# Tuning a minibinder against the dehydrogenase YdfG

The target was YdfG, an NADP-dependent 3-hydroxy acid dehydrogenase from Pseudomonadota, and the binder was a 73-residue miniprotein.

Target sequence (possibly one domain of the protein): MPYYRGMVARKEGAIINIASVLAVHSLATSSVYSGSKAYVLAFSRGLQAELANTGVKVQVVLPASTATEIWSEEVSGVPLSALREDTVMTAEDCVDAALTGFDMGELVTWPSVADAELWKTFDDARFTLFAATQVGTPAPRYRQS

Starting binder: GQLSIYFLVDVLVLDRKAGTVKYFRTRMRINLTTGEITFSNPDFNEELEEIDLDEDGIYILIFDYEFLYLEYD

A model of the two together, with the target as the first chain:
């Protein structure tokens, strides 16, 4: 049984999956990392659809540069505020952004992206492309006439 | 034959009402054929059983997804 079964039975709960901006943009040498994060993204979007009427909310979060090992002071003994790099989002800031976006009802959260229209434009284009694939014959550019 | 994908993950179990957090590191198996999801860490599995019975307002954050391998059997 999936780990969210108890949550579905009570129609309550939240699942937040942390992917990466590299889920939608691979770099040289990041093929395995980007592939795994692309899986997490697609997996999370599927769960959102599957659990839509259950009261269990699923969010996926796509951070850029975030320190991840330091989230748990209870286990690590290291405070979350110990990060030193000005250009790296702290684990605390990433979690805070994720929870804030969740409370706003966001299904897909980009913690470092200031212009929300960028995601909307991307997702609209993704859907348009998907709709265009619903044809049972090859595109004319691949057919002999 | 069944196809599964394995990750190593970090998990935070956040109780937003109580303001508490628990941390686990575990292998996560997703059976792509059946949809079953299982974890190797017995302490996390025990936590999941507690959530399934009595926990309200629980958030499960799964992060640091590290791909391990695919298995087809």
């Amino acid at each position: 049984m999936p780990y969210y079964r108890g949550m579905v039975a009570r129609k309550e709960g939240a699942i937040i999956n942390i992917a990466s901006v590299l889920a939608v943009h691979s770099l040289a040498t990041s093929s395995v990392y980007s592939g795994s994060k692309a899986y997490v993204l697609a997996f999370s979007r599927g769960l959102q659809a599957e659990l839509a009427n259950t009261g269990v909310k699923v969010q996926v979060v796509l951070p850029a540069s975030t320190a991840t090992e330091i989230w748990s002071e209870e286990v690590s003994g290291v405070p979350l505020s110990a990060l030193r790099e000005d250009t790296v989002m702290t684990a605390e800031d990433c979690v805070d952004a994720a929870l804030t976006g969740f409370d706003m009802g966001e299904l897909v959260t980009w913690p470092s992206v200031a212009d929300a229209e960028l995601w909307k434009t991307f997702d609209d284009a993704r859907f348009t492309l998907f709709a265009a694939t619903q044809v049972g014959t090859p595109a004319p550019r691949y057919r002999q006439s | 034959g069944q196809l599964s994908i394995y990750f190593l993950v970090d998990v935070l179990v956040l109780d937003r009402k109580a303001g508490t957090v628990k941390y686990f590191r575990t292998r996560m198996r997703i059976n792509l054929t059946t949809g079953e999801i299982t974890f190797s860490n017995p302490d996390f599995n025990e936590e999941l059983e507690e959530i399934d019975l009595d926990e309200d307002g629980i958030y499960i954050l799964i992060f640091d997804y590290e791909f391990l391998y695919l298995e087809y059997d």

The site centred on a target strand running from A14 to I18. Around it lay helices bearing G6, M7 and R10, then S36, K37, Y39, V40 and F43, then L99, F102 and D103, along with a loop holding Y3. The starting binder laid its fourth strand against the target strand, backbone to backbone, while its other strands brought hydrophobic side chains to the surrounding surface.

Every structure and outcome here was computed rather than measured. Each mutant was made from the working design, the best one up to that point, and compared with it.

## 1. F7L

F7L made a poorer predicted binder. F7, on the binder's first strand, had rested against the target's S36 and Y39, and with leucine there the binder had no reliable pose. Leucine is hydrophobic too, so the reach or flat face of the ring probably mattered. F7 stayed.

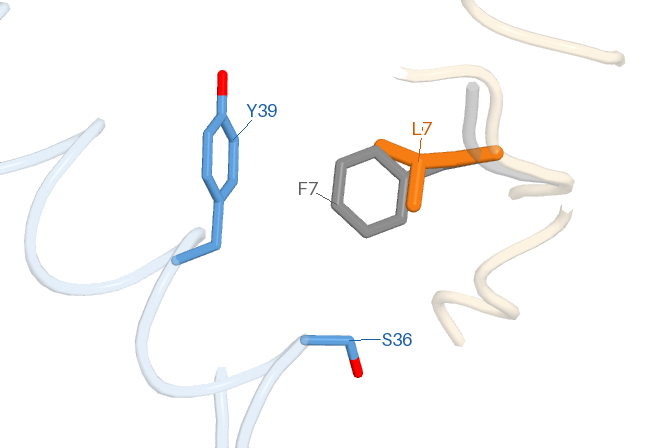
F7L laid onto the earlier pose near target S36 and Y39, with the old side chain gray, the new one orange and target residues blue. In every panel, a dashed line is a polar contact in that particular model; the text follows the consensus of the predictions, so the two can differ.

## 2. K22R

Predicted binding was essentially unchanged by K22R. This position on the binder's second strand made no consistent target contact with either residue, and the swap preserved its positive charge. The working design kept lysine.

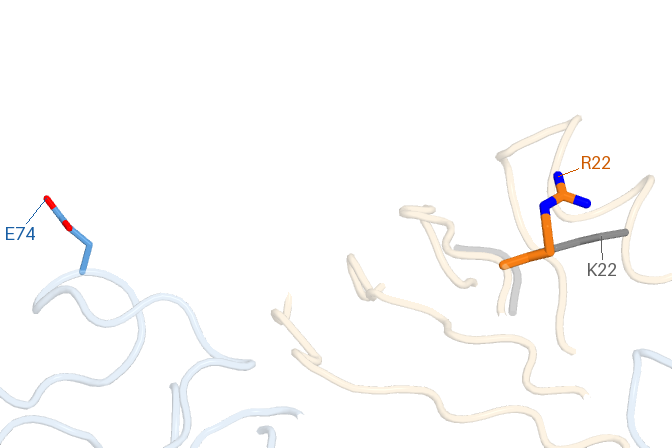
K22R, shown with target E74.

## 3. F63L

The F63L mutant was a poorer predicted binder and was dropped. F63 sat on the binder's fourth strand, packed against target I18. With leucine, no dependable pose emerged, perhaps because a shorter, branched side chain fitted that spot less well.

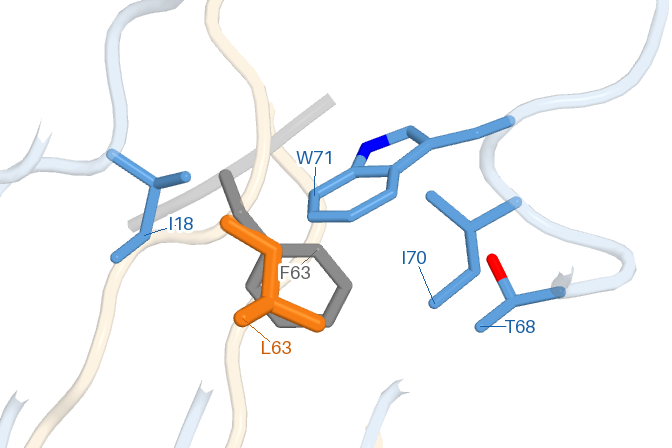
F63L beside target I18, T68, I70 and W71.

## 4. L32F and F39I

Together, L32F and F39I gave a poorer predicted binder. The binder's loop residue L32 had leaned on target Y39, and its third-strand F39 on target Y3. The mutant's placement became uncertain. Added bulk at 32 or the missing ring at 39 could have been responsible, and neither mutation was kept.

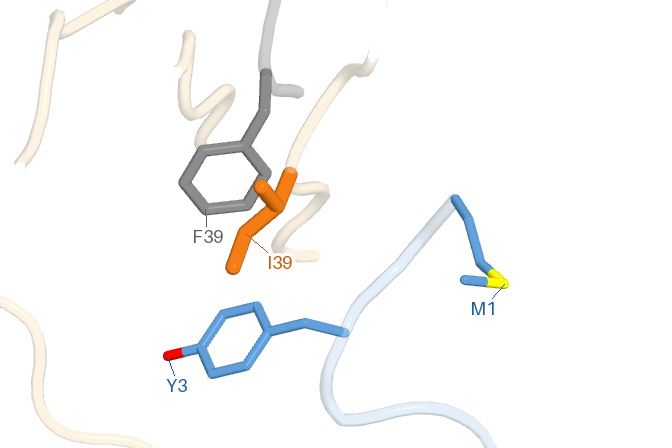
F39I near target M1 and Y3.

## 5. L14A

L14A left the design a poorer predicted binder. L14, on the binder's first strand, had met the target's L99 in a hydrophobic contact. Alanine's methyl group probably could not span that distance, and the complex no longer had a clear arrangement. Leucine was retained.

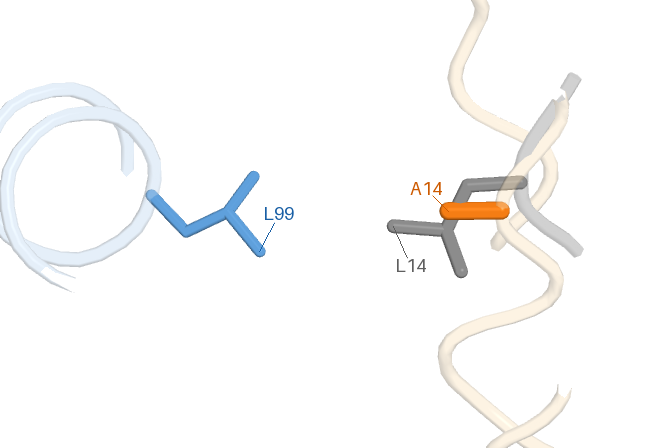
L14A opposite target L99.

## 6. K17R and F67E

Combining K17R with F67E produced a poorer predicted binder. The binder's K17 lay in a loop with no regular target contact, while its fourth-strand F67 only grazed target V32 and S36. No convincing pose remained. Replacing a hydrophobic ring with a charge looks the likelier cause, but the mutations were not tested separately. Both were discarded.

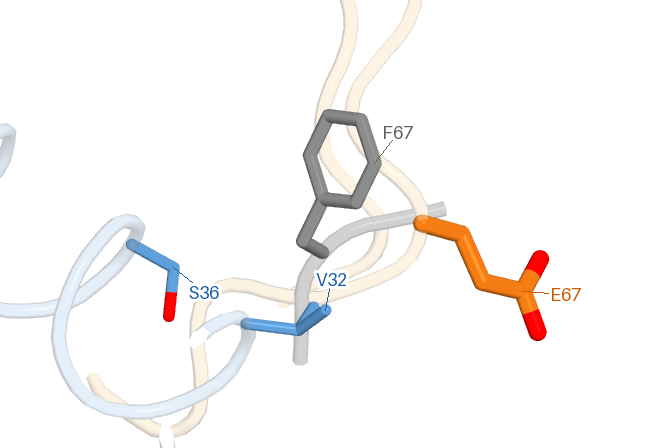
F67E alongside target V32 and S36.

## 7. Y23R and I51V

With Y23R and I51V, the mutant was neither a better nor a poorer predicted binder. The binder's second-strand position 23 had no lasting target contact before or after, and shortening its helix residue I51 removed only a faint touch on target R10.

Elsewhere, binder Y59 and I60 gained packing on target I16 and M7 respectively, while binder I58 lost its backbone hydrogen bond to target A14. These changes may have offset each other. The working design stood.

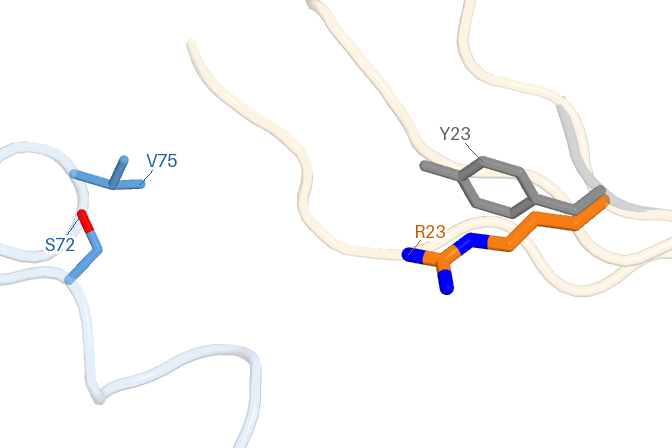
Y23R, drawn with target S72 and V75.

## 8. I60M

I60M made no real difference to predicted binding. This fourth-strand residue hydrogen-bonded to target A14 and I16 through its backbone, which methionine did equally well. The new side chain also reached target Y3, as did the binder's M28, but the extra packing brought no clear benefit. I60 remained.

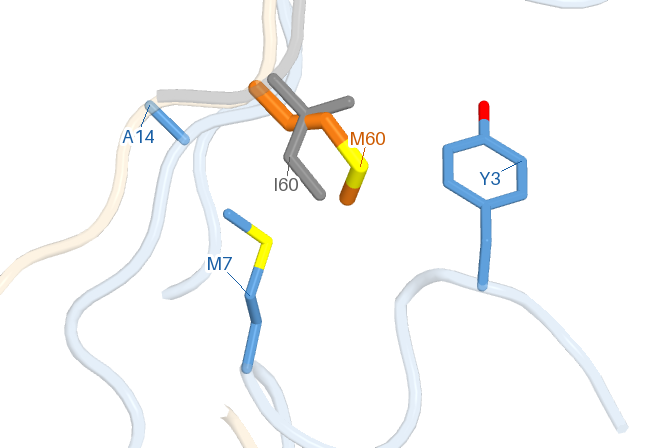
I60M among target Y3, M7 and A14.

## 9. D52N

D52N yielded a much better predicted binder. D52, in the binder's helix, had made a backbone hydrogen bond with target R10, whereas the neutral asparagine held no steady contact, so the local contacts do not explain the gain.

The whole pose moved, however. The backbone bond to target A14 made by binder I58 passed to G57, and I58 now packed against A14. Binder Y59 left target A14 and F102, and binder F7 reached target V40. Removing the negative charge may have favored this new seating. The mutant became the working design.

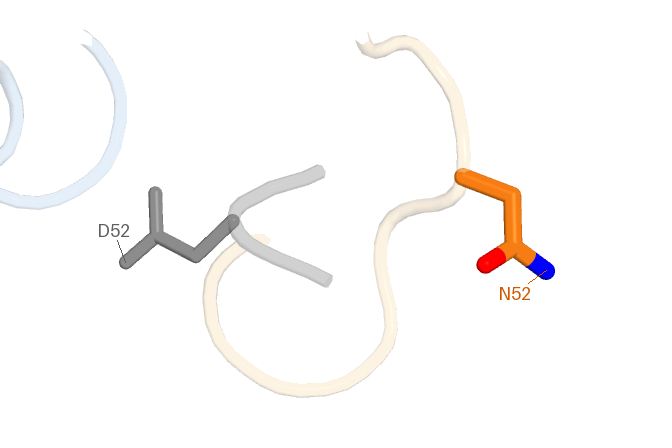
D52N, with the old binder laid onto the new pose and no target residue near enough to draw.

## 10. T38W

A far poorer predicted binder came from T38W. Neither threonine nor tryptophan at this spot on the binder's third strand had a stable target contact, yet the mutant took up a different pose. The large ring may have disturbed the binder's sheet or its approach, though the contacts cannot say. T38 was kept.

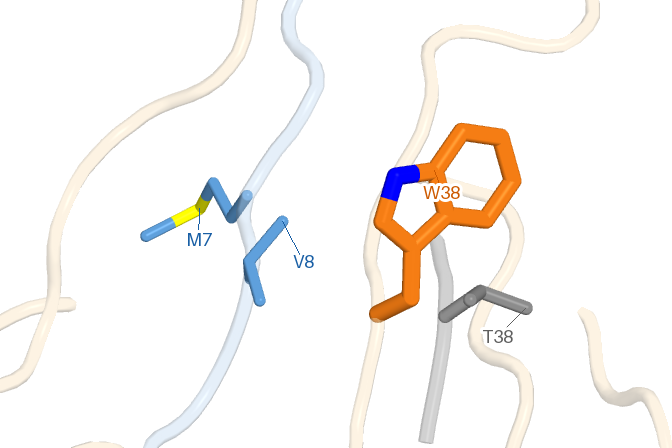
T38W near target M7 and V8, with the old binder laid onto the new pose.

## 11. G35S

The design carrying G35S was a poorer predicted binder. G35, on the binder's third strand, had brushed target P2, and serine brushed target Y4 instead.

The pose also slipped toward the starting arrangement. Binder Y59 returned to target A14 and F102, and binder I60 regained its backbone bond to A14, while the contacts that F7, G57 and I58 had gained with D52N disappeared. Glycine allows backbone angles that serine disfavors, which may explain the wider effect. It stayed in place.

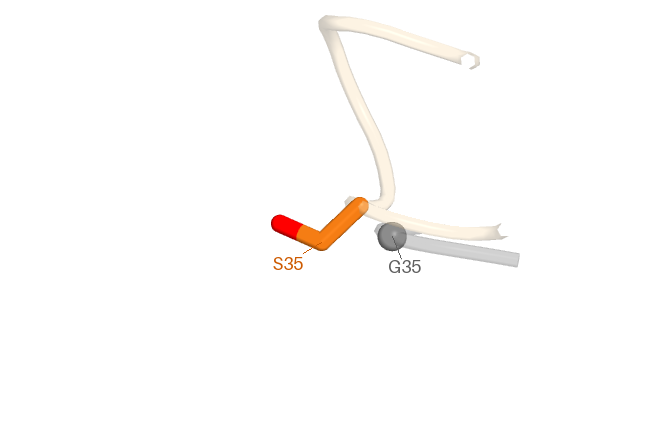
G35S, with no target residue close enough to show.

## 12. M28R and I37L

M28R paired with I37L made a much poorer predicted binder. The binder's second-strand M28 had packed on target F43, and its third-strand I37 on target Y3, Y4 and F43. The mutant found no reliable pose. A charge in this aromatic patch would plausibly be costly, but leucine's different branching could also have spoiled the fit. Neither went forward.

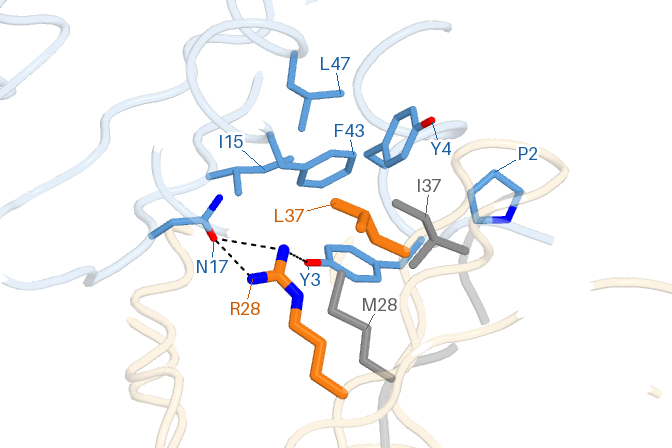
M28R and I37L, with target residues including Y3, Y4 and F43.

## 13. I58E and F63M

The mutant with I58E and F63M was a far better predicted binder. The binder's loop residue I58 had covered target A14, I16 and F102, while glutamate sat near target E12, a seemingly unfavorable meeting of like charges. Binder F63 had by now been packing on target N17 and V40, with a backbone hydrogen bond to K37. M63 instead packed on target Y3 and paired its backbone with I16 and I18.

The fourth strand had slid along its partner. Binder I60 left target I18 and took over the patch I58 had covered, and the earlier backbone bonds of G57 and Y59 gave way to a new pairing. In the binder's helix, I51 gained a backbone bond to target R10, and N52 settled against target G6.

Glutamate may have discouraged the old alignment by being hard to bury, or flexible methionine may have suited the new one. Neither can take the credit alone, and both entered the working design.

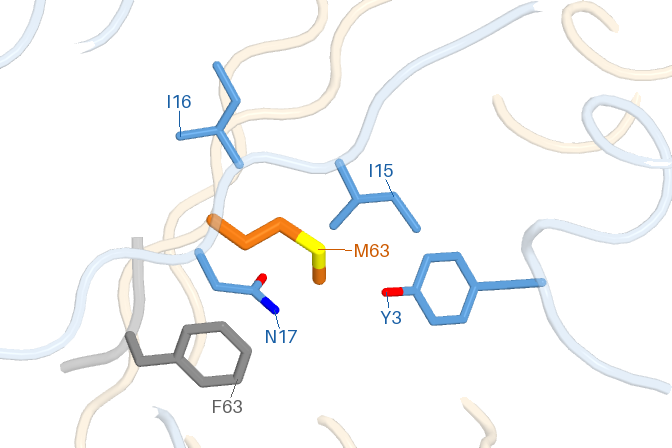
F63M with target Y3, I15, I16 and N17, the old binder laid onto the new pose.

## 14. Y65E

Y65E resulted in a poorer predicted binder. Y65, on the binder's fourth strand, had hydrogen-bonded to target N17 and packed against N17 and V40. Glutamate kept the V40 contact and a backbone bond to target K37 but lost N17, and binder F7 also let go of V40. Tyrosine's combination of ring and hydroxyl seemed to suit this partly polar spot, so it was retained.

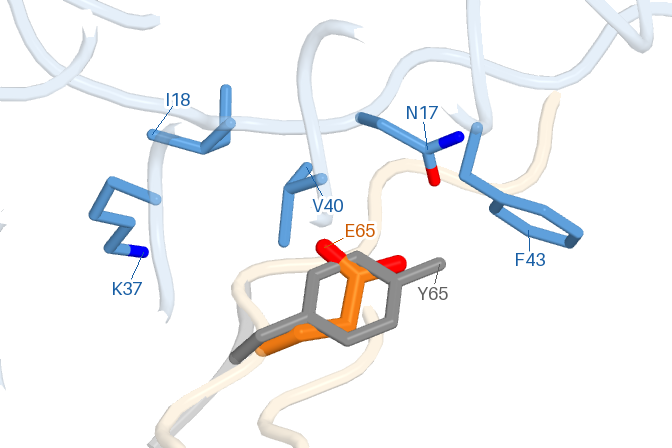
Y65E surrounded by target N17, I18, K37, V40 and F43.

## 15. F7L and Y65F

Making F7L and Y65F together gave a poorer predicted binder. Leucine at binder position 7 lost the ring's contacts with target Y39 and V40. Phenylalanine at 65 still packed on target N17 and V40, but the hydrogen bonds to N17 and K37 were gone. Binder L32, L48 and I62 also came away from target Y39, Y3 and L99 respectively.

F7L had already been unfavorable alone, so the cost of the missing hydroxyl remained uncertain. Both mutations were set aside.

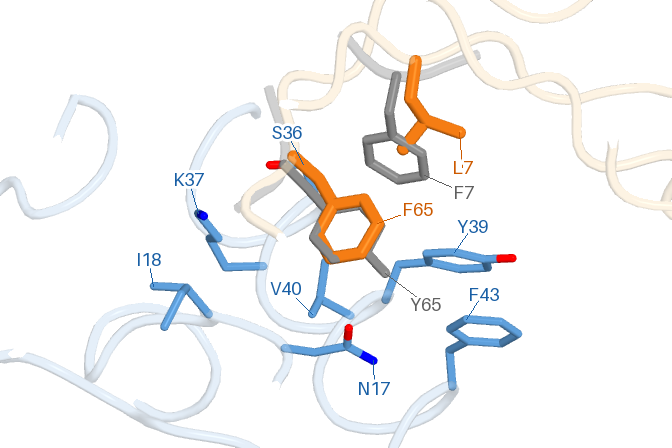
F7L and Y65F, with target residues including N17, K37, Y39 and V40.

## 16. D64S

After D64S, predicted binding stayed about level. D64, on the binder's fourth strand, had formed a salt bridge with target K37 and touched target I18 and I70. Serine kept only the I18 contact. The bridge apparently contributed little overall, perhaps because pairing charges also costs them some hydration. The working design kept D64.

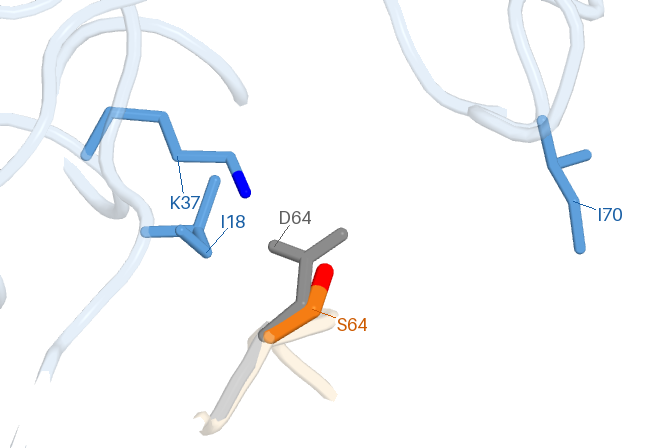
D64S next to target I18, K37 and I70.

## 17. I60P

I60P turned the design into a much poorer predicted binder. Binder I60 had packed against target A14, I16 and F102, whereas proline only skimmed A14 and I16. Binder F7, L48 and I51 lost their contacts with target V40, Y3 and R10 respectively, and new ones from binder D54 to target G6 and binder Y59 to target A14 did not compensate.

Methionine had been tolerated here in an earlier pose. Proline both offers less side chain and fits a regular strand badly, which probably explains the difference. It was not kept.

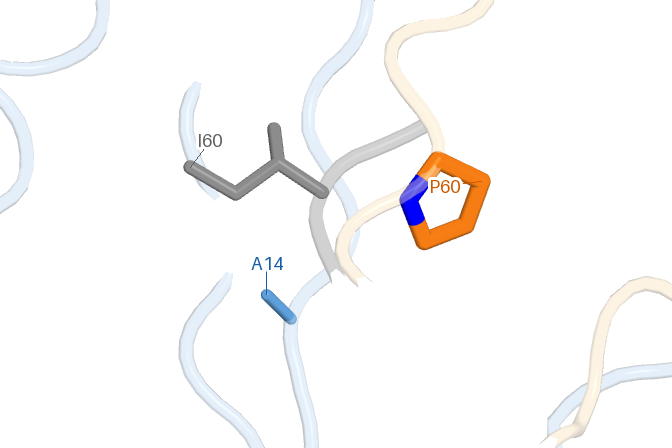
I60P near target A14, with the old binder laid onto the new pose.

## The resulting design

The best design overall was mutant 13, carrying D52N, I58E and F63M. It was a far better predicted binder than the start, with a confidently modelled interface.

Final binder: GQLSIYFLVDVLVLDRKAGTVKYFRTRMRINLTTGEITFSNPDFNEELEEINLDEDGEYILIMDYEFLYLEYD

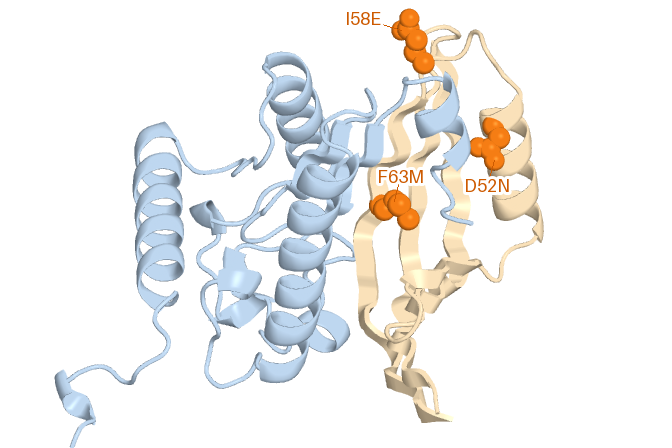
The whole final complex, with the target pale blue, the binder pale orange and side chains that differ from the start as orange spheres.

## What YdfG wants from a binder

The predictions favored a regular strand paired with the target's A14 to I18, using the backbones of binder Y59, L61 and M63. Hydrophobic side chains backed this pairing, with binder I60 and I62 covering target A14, I16, I18, L99 and F102, and binder L14 also reaching L99. Both large gains came with shifts in the strand's alignment, one through neutral asparagine at 52, the other through glutamate at 58 and methionine at 63 together.

Around the strand, the predictions favored an aromatic ring at binder position 7 against target Y39 and V40, and tyrosine at 65 against target N17 and V40. Hydrophobic binder residues I30, L32, I37 and F39 covered the target's aromatic Y3, Y39 and F43. Binder positions 22, 23, 51 and 64 accepted the substitutions tried, with neither gain nor loss.

The changes to avoid, by these predictions, were proline at binder position 60, smaller side chains at 7 and 14, leucine at 63 in the starting pose, and glutamate at 65. Charges at 28 and 67 were suspect, though tested only alongside other mutations. Serine at 35 and tryptophan at 38 were also disfavored, a reminder that residues with little or no target contact can still alter the modelled pose.